# A two-helix minibinder for a Mycobacterium head-to-tail adaptor

The target is a head-to-tail adaptor protein from Mycobacterium, and the sequence used here may be one domain of it. The binding site combines a strand surface around Ile64 and Val97, loops carrying Trp60, Asp93 and Arg108, and a C-terminal stretch from Asp184 to Phe191.

Target sequence: MPTSELTTADAASYTKGRLDADDPETERLLDAATAACRKYAGWHVTPTTTETITIDGSGWSSLILPTQNIVSLTSITADGTAVDLSEVQQSADAAGVLYRTGCKTWPRGYSNVSVSLEHGWDDAFDFQAAILEMVDRMAAQVGSVRGASGPPSERRVDDVSERWILTIGNSPELFSLINHQLVDRYRLIQFC

Starting binder: SEEELLYMALVFLREALSRFLKNPPGGSSEEEDEMYRRLREMYRIVQELYYEYYYEEERRRRQ

A model of the two together, with the target as the first chain:
């Protein structure tokens, strides 16, 4: 995730000062929460970004991309051959589906279609709120361990527990900290 | 073929799901949220079936 949307100042503000915007731990928690929410969703979600997606060709005239919102198409290659964008249509609803016109198909294959595009949501505020809420929940778990041991600067051996939580930031256990009601709307169904 | 029909079903489900995404997230009613979750579950099930057929067909082609 580009960090231009959410900053450590946002995390500090959301947690009402419990996290310090200048503390490297705040940045680590924000990065971990962002990565976890994106991994759970199956794509970056926000902000709008430019990238190239490489996928398996369908063999049909329609092609499903791993995105919910395409802002623009830059270029497409299929089996190493440039596809004329004037022969490609999108759903008016931006469903992440590309159609080839003129009785043409997307050639069936493995990783043989590359789509350069701009995609994502610029106004996914509930996804951003889910990230910040996850930061708060992660900080509360760290604070709970520290509260049992006193001030953070006097941290005892329990630092191993804190490192374990942050090390598993992309694990299924951490997904239980995600507010699923806020994130599920952005979740792609996993491709095999 | 069944594989083609399942892929077309995925396309239609994607279009249905995208109509809920045109409204700002977080502004929907509880009934709309439930409808969205049900459509997502249908998509997941159809996708699983599609890939089962896809891998079955790929196995036959390699033989």
């Amino acid at each position: 995730m580009p960090t231009s949307e959410l900053t450590t100042a946002d995390a500090a503000s959301y947690t009402k000062g419990r996290l310090d915007a200048d503390d490297p731990e705040t940045e680590r928690l924000l990065d971990a929460a962002t990565a976890a929410c994106r991994k759970y969703a199956g794509w970056h979600v926000t902000p709008t970004t430019t990238e190239t997606i490489t996928i398996d060709g369908s063999g049909w005239s329609s092609l499903i991309l791993p995105t919910q919102n395409i802002v623009s198409l830059t270029s497409i290659t299929a089996d190493g051959t440039a596809v004329d964008l004037s022969e490609v249509q999108q759903s008016a609803d931006a469903a992440g589906v590309l159609y080839r016109t003129g009785c043409k198909t997307w050639p069936r294959g493995y990783s043989n279609v590359s789509v350069s595009l701009e995609h994502g949501w610029d106004d996914a505020f509930d996804f951003q709120a889910a990230i910040l809420e996850m930061v708060d929940r992660m900080a509360a778990q760290v604070g709970s361990v520290r509260g049992a041991s006193g001030p953070p600067s006097e941290r005892r051996v329990d630092d191993v527990s804190e490192r374990w939580i942050l090390t598993i930031g992309n694990s299924p256990e951490l997904f239980s900290l995600i507010n699923h009601q806020l994130v599920d709307r952005y979740r792609l169904i996993q491709f095999c | 073929s069944e594989e083609e029909l399942l892929y077309m079903a995925l396309v239609f489900l994607r279009e249905a799901l995208s109509r809920f995404l045109k409204n700002p997230p977080g502004g929907s009613s509880e009934e709309e949220d439930e409808m969205y979750r049900r459509l997502r579950e249908m998509y997941r099930i159809v996708q699983e079936l599609y890939y089962e057929y896809y891998y079955e067909e790929e196995r036959r082609r390699r033989q």

The binder has 63 residues, folded into two helices joined by a loop. No experiment stands behind these structures or binding outcomes; all are predictions. Each round mutates the baseline, meaning the best design so far, and is compared with it.

## The connecting loop and the helix faces

Round 1 makes L21R in the binder's loop, where Leu21 rests against target Gln68, Trp121 and Arg185. Predicted binding is essentially unchanged, and the starting design remains the baseline. Arg21 keeps those neighbors and adds a hydrogen bond to the Gln68 backbone. Its long aliphatic stem can probably stand in for leucine.

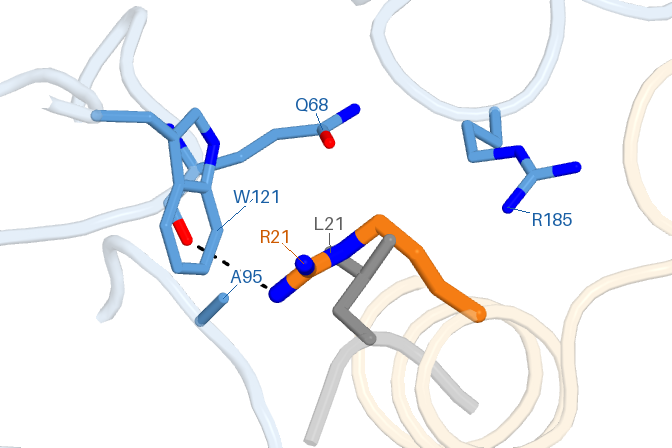
L21R near target Gln68, Trp121 and Arg185, with the old side chain gray, the new one orange and target residues blue. Each close-up shows one of several predicted models, with close polar atoms joined by dashes; the discussion ignores those that don't recur across predictions.

Round 2 tests Y55F on helix 2, where Tyr55 has no lasting contact with the target. Predicted affinity holds level, so the mutation is not kept. Phe55 also stays clear of the target, suggesting that the hydroxyl contributes little.

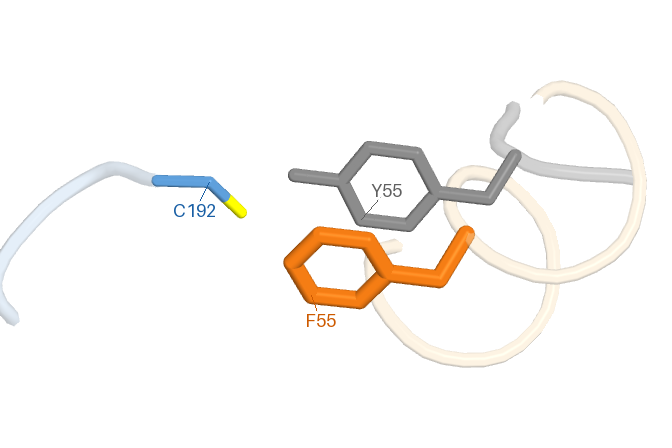
Y55F with target Cys192.

Round 3 pairs Y54V with R61Q. Binder Tyr54 lies against target Arg108 and Tyr110, while binder Arg61 touches Arg108 despite their shared charge. The variant is a poorer predicted binder and is set aside. Its placement is uncertain, so new contacts cannot be read. Losing the aromatic ring may matter, but the two mutations cannot be separated.

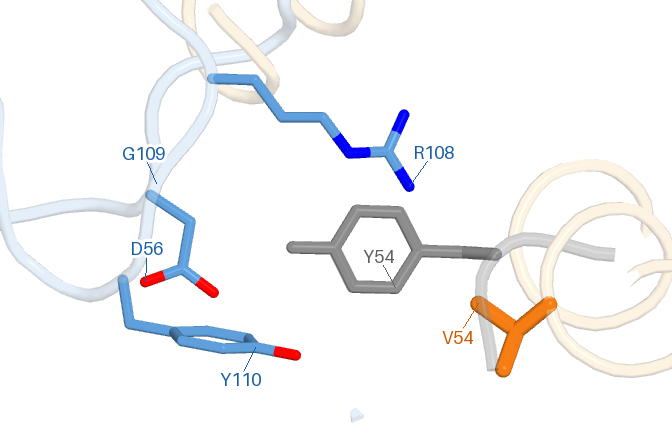
Y54V, overlaid on the earlier design's pose, with target Asp56, Arg108, Gly109 and Tyr110.

Round 4 combines V11E and E58Q. Binder Val11 sits on target Ile64, Val97 and Tyr99, and binder Glu58 forms a salt bridge with Arg108 and a hydrogen bond with Tyr110. Predicted affinity falls, and the baseline stays. No reliable binding geometry emerges. Placing a charge on a hydrophobic patch and removing a salt bridge are both plausible costs.

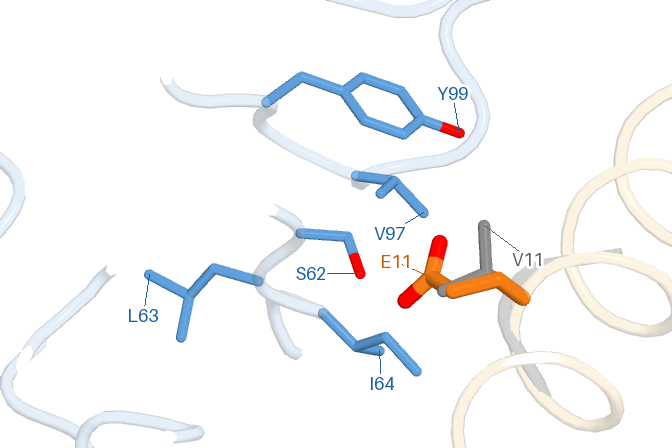
V11E, overlaid on the earlier design's pose, with target Ser62, Leu63, Ile64, Val97 and Tyr99.

Round 5 brings E4D and Y54L. Binder Glu4 leans on target Trp60, and Tyr54 covers target Arg108 and Tyr110. This design is predicted to bind worse and is dropped. Its position on the target is again unresolved. Aspartate has less reach and leucine lacks a flat ring, so either could be responsible.

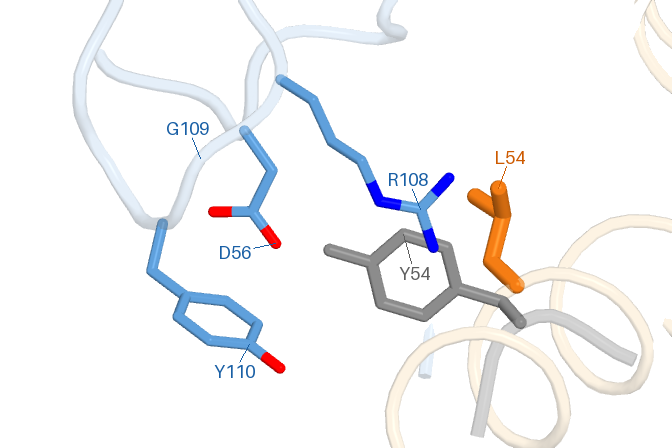
Y54L, overlaid on the earlier design's pose, with target Asp56, Arg108, Gly109 and Tyr110.

Round 6 introduces R19K and Y51W. Binder Arg19 makes a salt bridge with target Asp93, while Tyr51 only grazes target Phe191. Predicted binding is about the same, and neither mutation is carried forward. Trp51 settles against Phe191 and Cys192, but Lys19 hardly reaches Asp93. The gain and loss may cancel, or both may be minor.

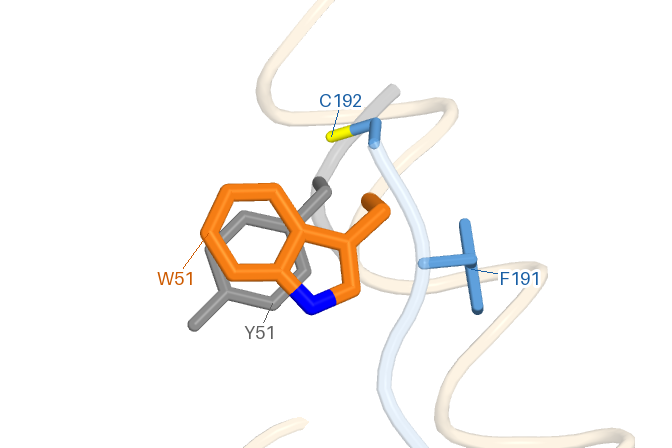
Y51W with target Phe191 and Cys192.

Round 7 applies V11I alone, at the binder position facing target Ile64, Val97 and Tyr99. Predicted affinity shows no clear change, so Val11 stays. Isoleucine preserves the branched hydrophobic character, but the modelled complex is too uncertain to show how it fits.

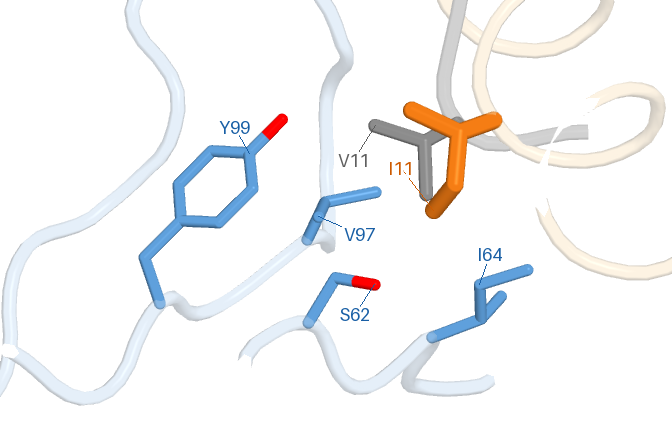
V11I with target Ser62, Ile64, Val97 and Tyr99.

## Helix 2 along the target's C-terminal stretch

Round 8 makes R40N. Binder Arg40 hydrogen-bonds to the backbone of target Asp184 and lies against target Arg187. Predicted affinity rises sharply, and this variant becomes the baseline. Asn40 hydrogen-bonds to the Arg187 backbone and touches Ile189. A short, neutral amide suits exposed backbone, and it probably lets the helix sit closer without crowding one positive charge against another.

Contacts shift elsewhere too. Binder Ser18 gains a hydrogen bond to the target Ala95 backbone and Pro25 reaches target Phe125, while Val11 leaves target Val97 and Tyr99.

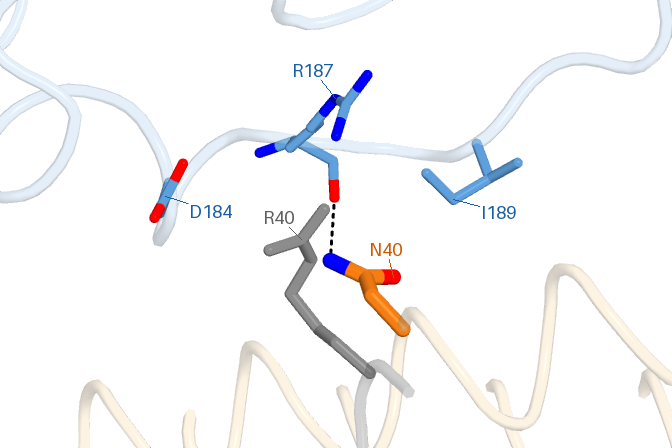
R40N with target Asp184, Arg187 and Ile189.

Round 9 tries E48Y, where binder Glu48 just brushes target Phe191. Predicted binding is greatly reduced, and Glu48 is retained. Tyr48 does lie against Phe191, but binder Tyr36 loses its hydrogen bond to the target Arg187 backbone, and binder Arg37 loses its salt bridge with Asp184. The bulky ring may shift the helix, trading established contacts for a local one.

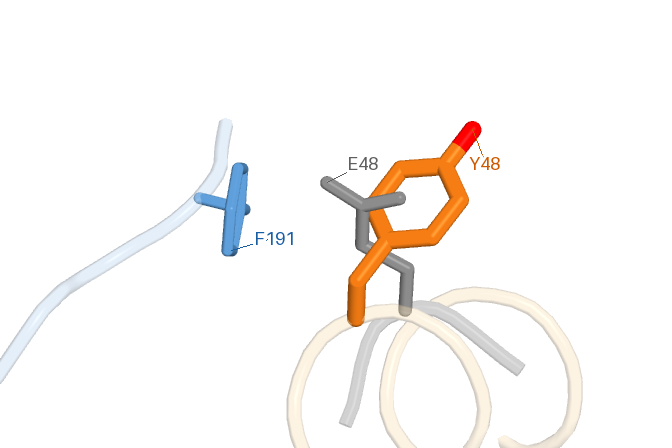
E48Y with target Phe191.

## Around the target's Arg108 and Asp93 loops

Round 10 tests R61W, replacing the binder arginine that sits beside target Arg108. The result is a poorer predicted binder, which is discarded. Trp61 finds no stable partner, and Arg108 loses both its salt bridge with binder Glu58 and its hydrogen bond with the Tyr54 backbone. Removing a like-charge pair is not enough here, perhaps because Arg61 helps organize this end of the interface.

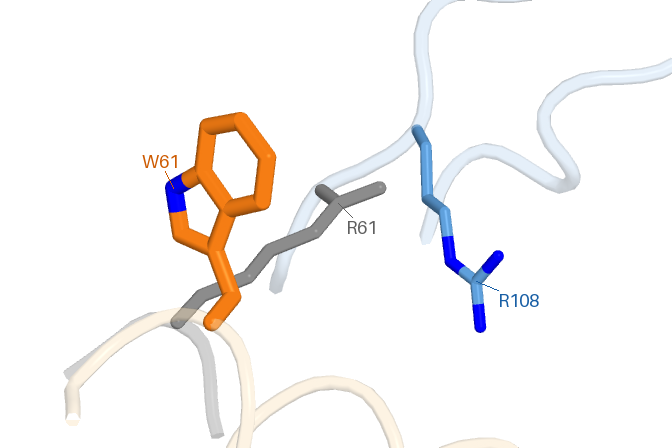
R61W with target Arg108.

Round 11 combines E15K and Y54W. Binder Glu15 touches target Ala94 and the similarly charged Asp93. Tyr54 rests on target Arg108 and Tyr110, with hydrogen bonds to Arg108 and the Gly109 backbone. Predicted binding is improved, and both mutations join the baseline.

Lys15 keeps contact with Asp93 and Ala94 without the charge conflict. Trp54 spreads across Arg108, Gly109 and Tyr110, and its backbone still hydrogen-bonds to Arg108. Better electrostatics and a broader ring are both reasonable explanations, and this round cannot divide the credit.

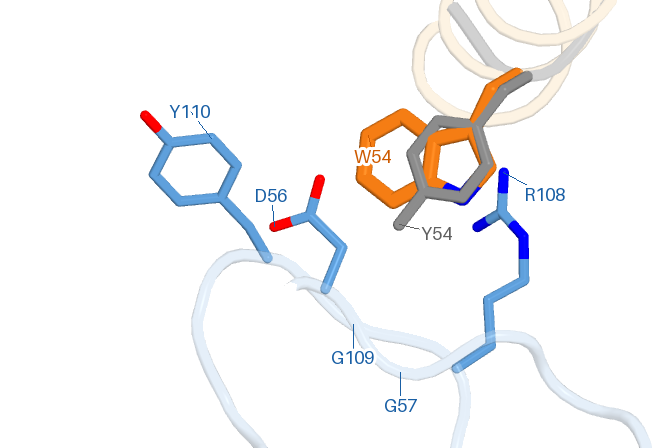
Y54W with target Asp56, Gly57, Arg108, Gly109 and Tyr110.

## The connecting loop and neighboring helices

Round 12 pairs L21R with P25E. Binder Leu21 now touches target Gln68 and Trp121, while Pro25 nestles among target Trp121, Asp123, Ala124 and Tyr186. Predicted affinity falls, so the pair is not adopted. Arg21 keeps leucine's partners, but Glu25 gives up proline's packing and brings negative charge near Asp123. P25E is the likelier cause, although L21R was neutral only on an earlier baseline.

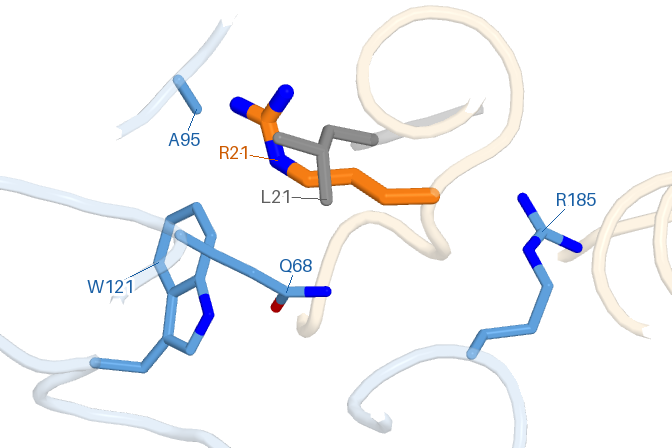
L21R with target Gln68, Ala95, Trp121 and Arg185.

Round 13 makes S18M near the end of helix 1. Binder Ser18 touches target Ala94 and hydrogen-bonds to the Ala95 backbone. The variant is predicted to bind worse, and serine stays. Met18 contacts both alanines but cannot supply the hydroxyl's bond. Binder Leu10 also loses target Ile64, and Phe20 loses its backbone hydrogen bond to Arg185, suggesting that the longer side chain displaces the helix.

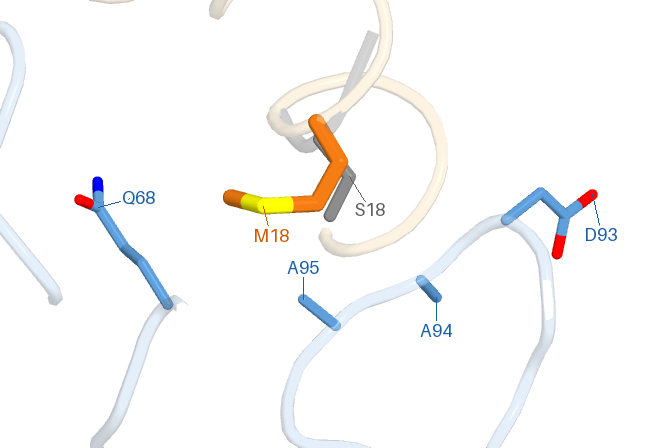
S18M with target Gln68, Asp93, Ala94 and Ala95.

## The outer end of helix 2

Round 14 applies W54V to the binder ring covering target Arg108, Gly109 and Tyr110. Predicted affinity falls steeply, and the baseline keeps Trp54. Val54 scarcely meets Arg108, and even distant contacts go, including binder Arg14's hydrogen bond to the target Thr67 backbone. This single mutation supports a need for a broad aromatic side chain, consistent with rounds 3 and 5. It does not establish that tryptophan beats tyrosine.

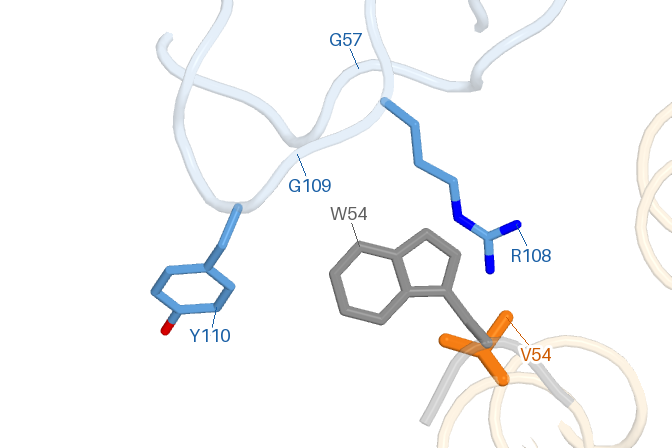
W54V with target Gly57, Arg108, Gly109 and Tyr110.

## Around target Asp184 and Arg185

Round 15 combines L21R and Y36L. Binder Leu21 contacts target Gln68 and Trp121. Tyr36 lies on target Asp184 and Arg185 and hydrogen-bonds to Gln68 and the backbones of Arg185 and Arg187. Predicted binding is reduced, and both mutations are left behind. Leu36 retains the packing but none of those bonds, while Arg21 bonds to Gln68 and trades Trp121 for Arg185. The lost tyrosine bonds are a likely cost, though Y36L is not tested alone.

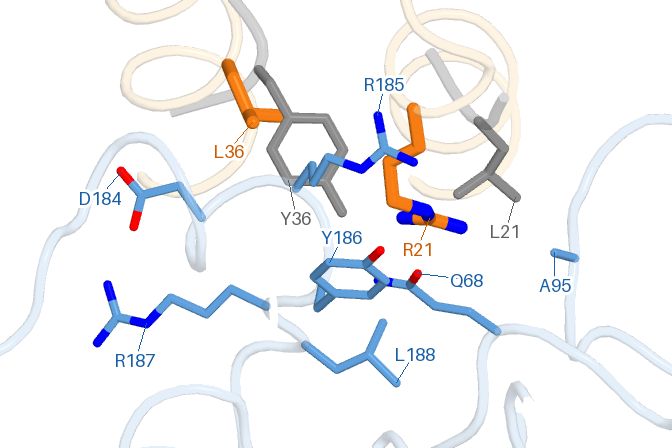
Y36L and L21R with target Gln68, Ala95 and the stretch from Asp184 to Leu188.

Round 16 joins L21R with D33R. Leu21 has the same partners as before, and binder Asp33 forms a salt bridge with target Arg185. This is a poorer predicted binder, so the baseline stands. Arg33 makes only glancing contact with target Gln181, and Arg21 again leaves Trp121 for Arg185. Removing an acid while adding two arginines near Arg185 is probably unfavorable, but the individual effects are unknown.

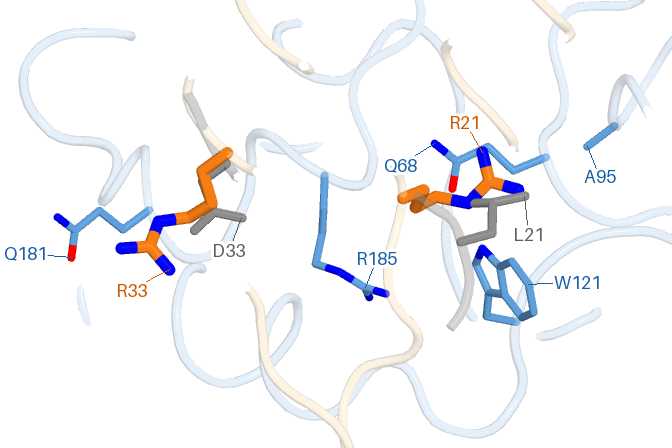
L21R and D33R with target Gln68, Ala95, Trp121, Gln181 and Arg185.

Round 17 tests R37Y, where binder Arg37 lies against target Asp184 and forms a salt bridge with it. Predicted affinity falls, and the mutation is not kept. Tyr37 holds no consistent target contact, probably because a neutral ring cannot replace the charge pairing.

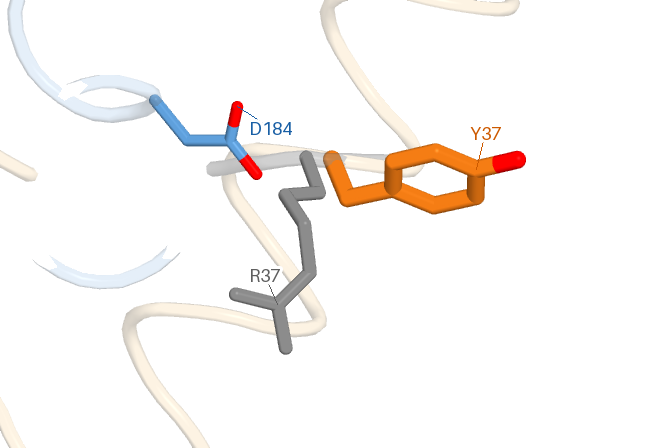
R37Y with target Asp184.

## The complete interface

The best design is the round 11 baseline, carrying E15K, R40N and Y54W. It is predicted to bind far better than the starting design, and its interface is modelled with confidence.

Final binder: SEEELLYMALVFLRKALSRFLKNPPGGSSEEEDEMYRRLNEMYRIVQELYYEYWYEEERRRRQ

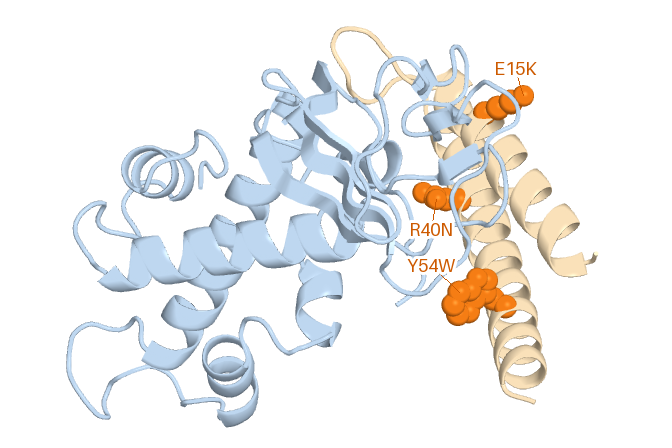
The whole final complex, with the target pale blue, the binder pale orange and the side chains that differ from the start as orange spheres.

The predictions favor a binder that follows the target's C-terminal backbone closely. Asn40, a short neutral hydrogen-bonding residue, gives the clearest gain, and binder Tyr36 and Gln47 bond to the same stretch. Charges are matched alongside it, with binder Arg37 facing target Asp184, and binder Glu32 and Asp33 facing target Arg185.

At the target's Arg108 loop, the predictions favor a large aromatic at binder position 54, supported by acidic Glu58 and by Arg61 rather than tryptophan. On helix 1, Tyr7, Leu10 and Val11 cover target Ile64 while Arg14 bonds to nearby backbone, although these roles rest mostly on the modelled structure. Small, polar Ser18 suits the target's Ala95 backbone, and binder Lys15 near Asp93 and Pro25 near Trp121 are supported only by paired mutations.

The changes to avoid are a small side chain at binder position 54, tyrosine at 48, methionine at 18, loss of the positive charge at 37 and, less certainly, an acid at 25 or a base at 33. Added bulk that makes a new local contact can still lower predicted affinity when existing hydrogen bonds are lost elsewhere.